A minibinder for a Vibrio cell wall endopeptidase

A methionine lies at the heart of this site on a cell wall endopeptidase from Vibrio. It belongs to a largely nonpolar patch of strands, bordered by loops rich in arginine and lysine. The binder was a helical protein of 91 residues. Every structure and binding outcome described here came from computer prediction, and none was measured.

The target sequence, possibly one domain of the enzyme, was: MDGLAKQRGKLPWPIKGRVLHSYGSTQGGQADWKGMVINANYEQPVKAVYPGKVVFADYLRGYGLVMLIDHGKGDMTLYGYNQVLTKKEGDKVTAGETIALAGDTGGQSRASVYFELRRNSRTENPQRWLTR

The starting binder was: MKTKEELEKIAKKSYKKMIKFFEEALKETKDKDFKKALKEFIKRAKRVKQPEMYPKFYEEAVEILEKFKDLPAAHEIFDKLAILELKLEEQ

The two are predicted to dock like this:
């Protein structure tokens, strides 16, 4: 797996929707968003943005049902707030493959997707990686 | 609100887990350069007594992993560190 290095600005969106919260914007108090939040309908398909291996698929408080995909070279994407996870740890996925159904399991008042992009254990602005 | 003692206990547990992930990778990898880097890091990391030094060693750990990121054993450490971080934020 070759990682995300050549994919800046080229990744498909994990879900089609309006951005509710941008990376780096205030999350309240002293915290900033370390990912982005995208509006969704309940159980709308959430798609892997790049091929990889599922390395975590479970509930975490604050994140809800979470899908974490390793793309190689220390690059990962995280998909939170899901209502349903349709893949499990160890599964290989392709770009555009449905991996979850959107929800509000992170305690949100509406259905949405939390989307995080990580390189070498550090978050980056995921919208800079997504297509226009 | 967590006390200073509670925060130090959490930080120490996380730091020890990071060292354990490096020790596991040391057993798995066949790459001589990565083995050397892992051994030298583990030796220095285990001597740290002051929690305020943990962030410096965490950063060094990431730098080592980035240098060897083509290796499967380094990928496994990246995965485990990501999961550990997510679980700490859960609290």
């Amino acid at each position: 797996m070759d990682g995300l290095a050549k994919q800046r600005g080229k990744l498909p969106w994990p879900i089609k929707g309006r951005v509710l919260h941008s990376y780096g914007s205030t999350q309240g108090g002293q915290a900033d968003w370390k990912g982005m939040v995208i509006n969704a309908n309940y159980e709308q398909p959430v798609k892997a943005v790049y091929p990889g291996k599922v390395v975590f698929a479970d509930y975490l408080r604050g994140y809800g049902l979470v899908m974490l995909i390793d793309h190689g070279k220390g690059d990962m994407t995280l998909y939170g707030y899901n209502q349903v996870l349709t893949k499990k740890e160890g599964d290989k996925v392709t770009a555009g493959e449905t991996i979850a159904l959107a929800g509000d399991t992170g305690g949100q008042s509406r259905a949405s997707v939390y989307f995080e992009l990580r390189r070498n254990s550090r978050t980056e602005n995921p919208q800079r990686w997504l297509t226009r | 609100m967590k006390t200073k003692e509670e925060l130090e206990k959490i930080a120490k547990k996380s730091y020890k887990k990071m060292i354990k992930f490096f020790e596991e990778a040391l057993k798995e990898t066949k790459d001589k350069d990565f083995k050397k880097a892992l051994k030298e890091f583990i030796k220095r990391a285990k001597r740290v007594k002051q929690p305020e030094m943990y962030p410096k060693f965490y950063e060094e750990a990431v730098e080592i992993l980035e240098k060897f990121k083509d290796l499967p054993a380094a990928h496994e450490i990246f995965d485990k560190l990501a999961i550990l971080e997510l679980k700490l934020e859960e609290q």

The binder's fourth helix lay across the patch, with A82 on that methionine, M76, and I83 and L86 on neighbouring nonpolar side chains. Its third helix ran beside the target's N120 and R122. Each round mutated the incumbent, the best design so far, and was judged against it.

The first round tried E90N, and the predicted effect on binding was strongly unfavorable. Binder E90, near the end of the fourth helix, had rested on target L60 and R61 and hydrogen-bonded with R61 through backbone atoms. The variant could not be placed reliably on the target. Asparagine is shorter, uncharged and a poor helix former, any of which might have mattered.

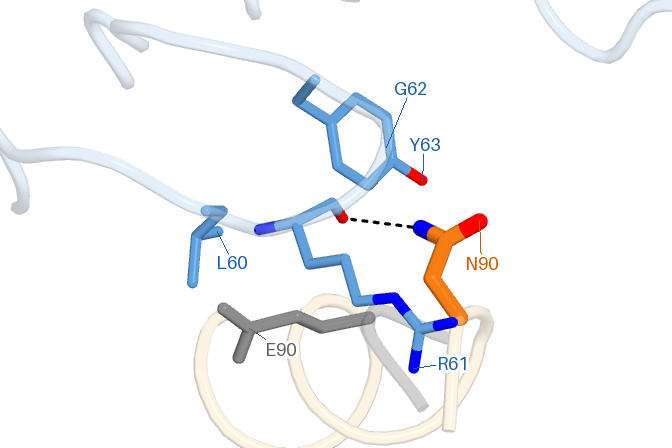
E90N beside target L60, R61 and Y63, with the old side chain gray, the new one orange and target residues blue. Dashes in these pictures mark polar contacts in a single prediction; the text counts only contacts that most of the models share.

For Y58F/K87R, the prediction was essentially no change in affinity. In the third helix, binder Y58 had only grazed target S121, and phenylalanine made no lasting contact. Arginine at 87 kept the lysine's packing on target F56 and also reached L60, without evident benefit. The starting design remained the incumbent.

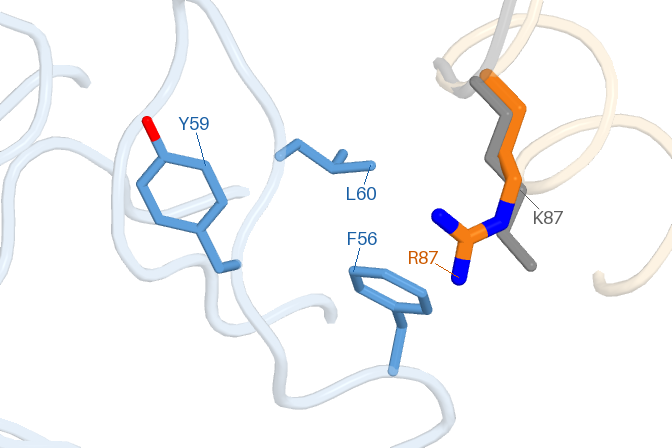
K87R with target F56, Y59 and L60.

Next came E59H/E89L, which was expected to worsen binding. Binder E59 had formed a salt bridge with target R122, whereas histidine found no steady partner. Leucine at 89 lay against target Y63 but could not make the glutamate's hydrogen bond to it. Either polar loss could have been responsible, and the pair was dropped.

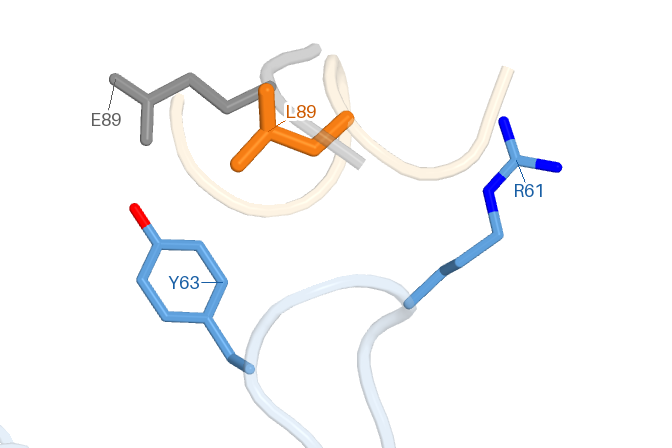
E89L with target R61 and Y63.

K69W/I83Y was strongly unfavorable for predicted binding. Binder K69, in the loop before the fourth helix, had leaned on target K73, and I83 on F56. The variant had no dependable pose, so crowding by one or both new aromatic rings is only a guess.

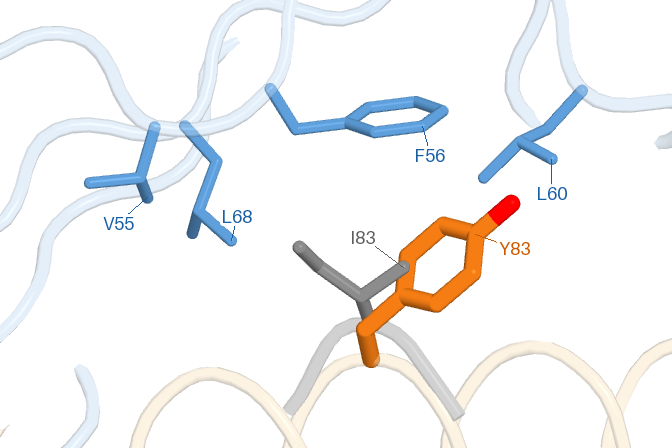
I83Y, laid onto the earlier pose, with target V55, F56, L60 and L68.

With E90L, the predicted outcome was a large loss of affinity. Leucine might seem a natural neighbour for target L60, yet no convincing complex emerged to replace the glutamate's contacts with L60 and R61. Since leucine forms helices well, helix preference alone could not explain both failures here.

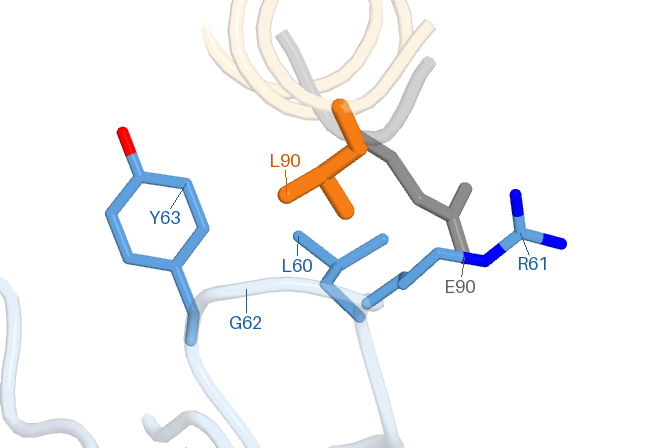
E90L with target L60, R61, G62 and Y63.

The sixth round brought I83V/L86Q, which was expected to weaken binding severely. Binder I83 had covered target F56, while L86 nestled among L60, Y63 and L78. The variant's placement was uncertain. Trimming one nonpolar side chain and making the other polar plausibly undermined the hydrophobic core, though their shares could not be separated.

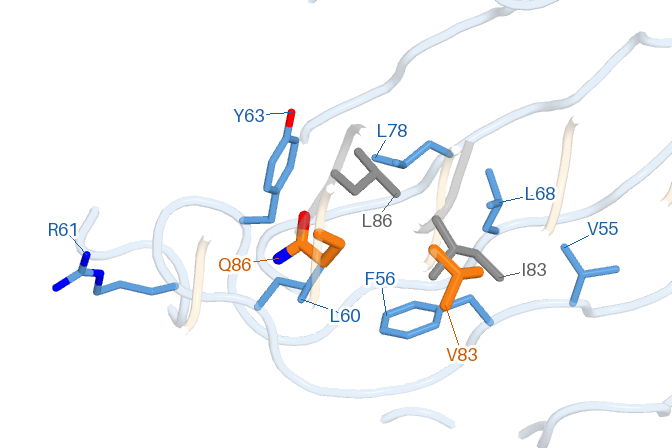
I83V/L86Q, laid onto the earlier pose, with target F56, L60, Y63 and L78.

A82P had a strongly unfavorable computed effect on binding. The alanine had sat directly on target M76, and with proline the binder found no reliable position. Proline lacks the amide hydrogen a helix needs, so it probably distorted the main binding helix.

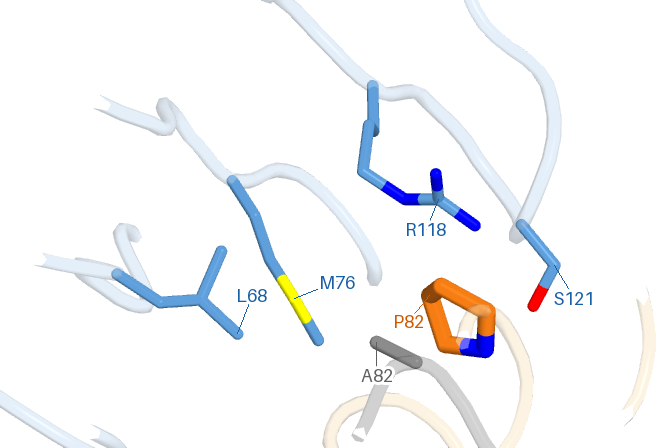
A82P, laid onto the earlier pose, with target L68, M76, R118 and S121.

For V62A/L86N, the prediction was a steep fall in affinity. Binder V62 had touched target N120 from the third helix, and L86 had occupied the hollow by Y63 and L78. No trustworthy pose resulted. A polar amide at 86 had now figured in two failed pairs, suggesting a need for a nonpolar side chain, although neither round isolated it.

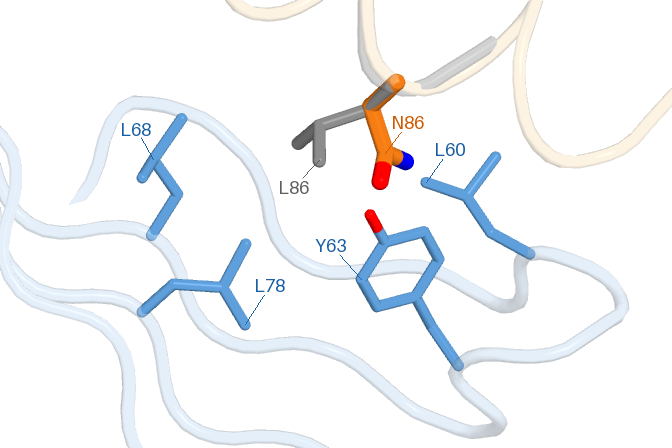
L86N, laid onto the earlier pose, with target L60, Y63, L68 and L78.

Then came Y58H/I83E, expected to make binding much worse. The variant's binding geometry was left unresolved. Binder Y58 had hardly met the target, so the likelier cause was a charged glutamate replacing the isoleucine against target F56. The starting design still stood.

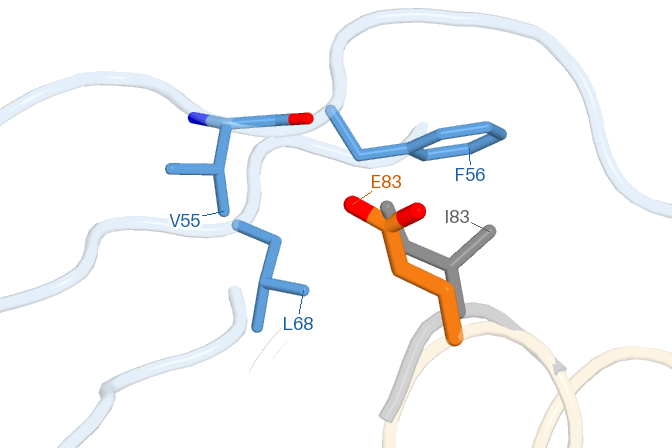
I83E, laid onto the earlier pose, with target V55, F56 and L68.

A82V/E90S was favorable for predicted binding and became the incumbent. Valine kept the alanine's contact with target M76 and extended to R118 and S121, apparently filling spare room. Serine still lay on target L60 and R61, though the glutamate's hydrogen bonds were absent, and binder L86 slipped off L60. Better packing at 82 is an attractive explanation, but neither mutation was tested alone.

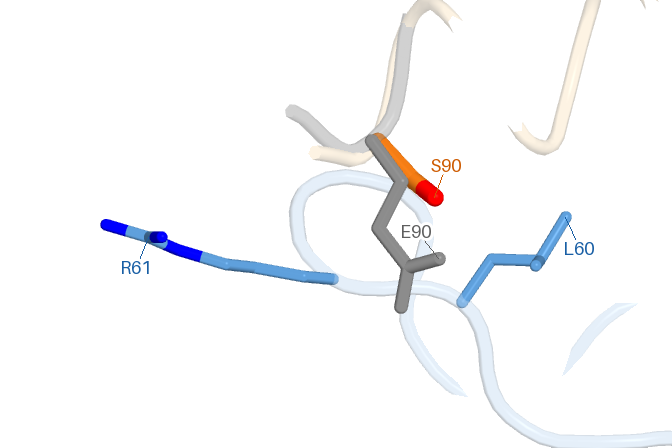
E90S with target L60 and R61.

With E66R/F78Y, predicted affinity stayed about level. Arginine at 66 kept the packing on target N120 but lost the glutamate's hydrogen bond. Tyrosine at 78 retained the ring's contacts with target G74 and N120, added M76, and hydrogen-bonded to the backbone of G74 and S121. Elsewhere, binder E85 gained a hydrogen bond to S121 while V82 left R118. Gains and losses may have cancelled, and the pair was not kept.

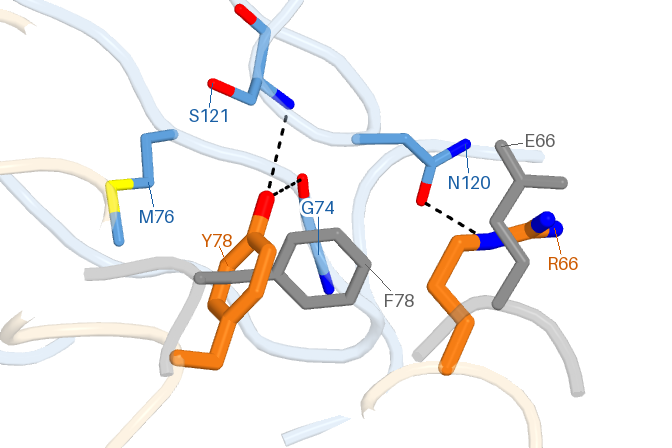
E66R/F78Y with target G74, M76, N120 and S121.

The twelfth round tried Y58K/E63K, which was expected to improve binding. Neither of these third-helix positions held a steady contact with the target before or after, so the contacts did not explain the gain. Both lysines were carried forward.

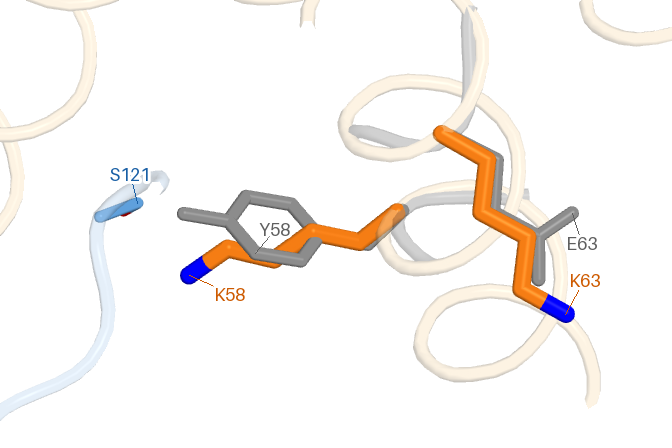
Y58K/E63K with target S121.

H75Q had a favorable computed effect on binding and joined the incumbent. Early in the fourth helix, the histidine had lain on target G72 and hydrogen-bonded to the backbone of K73. Glutamine merely brushed target D70, G72 and K73. A flexible side chain perhaps suited this turn better than a ring, but the thinner contacts offered no direct explanation.

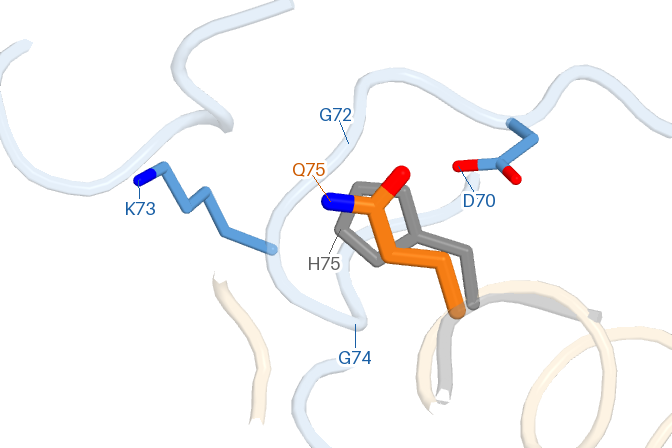
H75Q with target D70, G72, K73 and G74.

For E89D/S90A, the prediction was little change in affinity, and the incumbent stayed. Aspartate preserved the glutamate's hydrogen bond to target Y63. Alanine still packed on L60 and R61, but lacked the backbone hydrogen bond to R61 that serine had acquired by then. Shorter side chains seemed tolerable at this end of the helix.

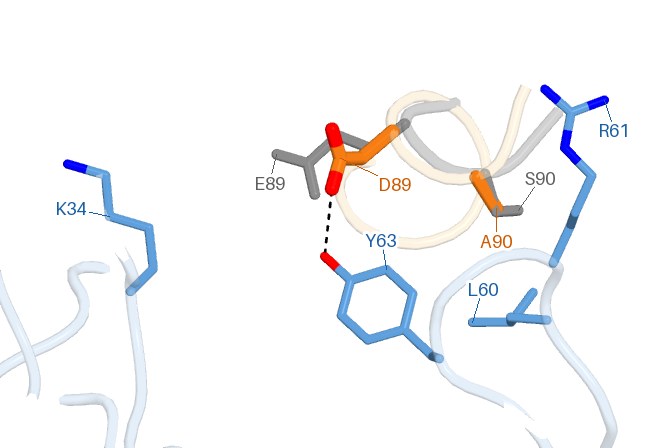
E89D/S90A with target K34, L60, R61 and Y63.

Next was K69Y, expected to weaken binding. Tyrosine still touched target K73 and removed the lysine's positive charge from beside R119, which might have looked helpful. However, binder D70 lost its packing on K73, and S90 its backbone hydrogen bond to R61. The ring may have nudged the whole binder, and the lysine was retained.

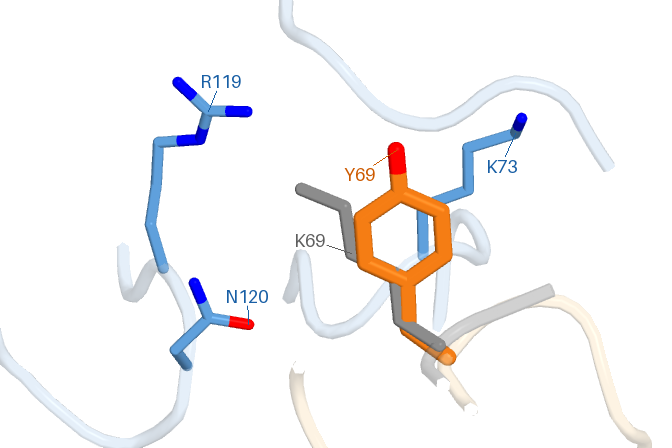
K69Y with target K73, R119 and N120.

L88V/E89N was favorable for predicted binding and was adopted. Binder position 88 made no lasting target contact with either side chain. Asparagine at 89 kept the hydrogen bond to target Y63 and also packed against it. That closer fit may have helped, although an indirect contribution from valine could not be excluded.

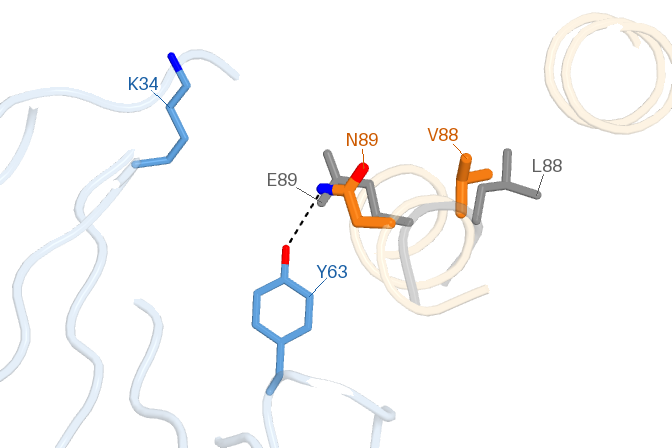
L88V/E89N with target K34 and Y63.

This last incumbent was the best design overall. It carried Y58K/E63K/H75Q/A82V/L88V/E89N/E90S, had a confidently modelled interface, and was predicted to bind far better than the start.

Its sequence was: MKTKEELEKIAKKSYKKMIKFFEEALKETKDKDFKKALKEFIKRAKRVKQPEMYPKFKEEAVKILEKFKDLPAAQEIFDKLVILELKVNSQ

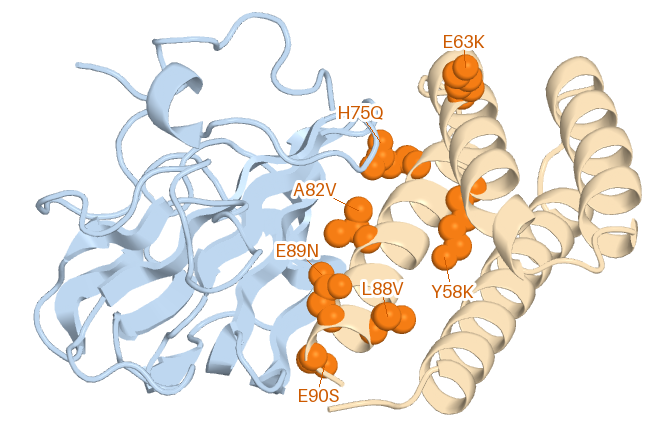
The final complex, with the target pale blue, the binder pale orange and side chains that differ from the start as orange spheres.

For this target, the predictions favored an unbroken helix presenting nonpolar side chains to the strands: valine at 82 over target M76 and L68, isoleucine at 83 on F56, and leucine at 86 against Y63 and L78. Around that core, the preferred design had a hydrogen-bonding side chain at 89 for target Y63, a small residue at 90 beside L60 and R61, and glutamine at 75. It also kept binder E85 paired with target R118, binder D70 with K73, and V62, E66 and F78 around N120. The predictions argued against proline at 82, an aromatic ring at 69 and, at least in the starting background, asparagine or leucine at 90. Replacing I83 or making 86 polar also looked costly, though that evidence came only from paired mutations.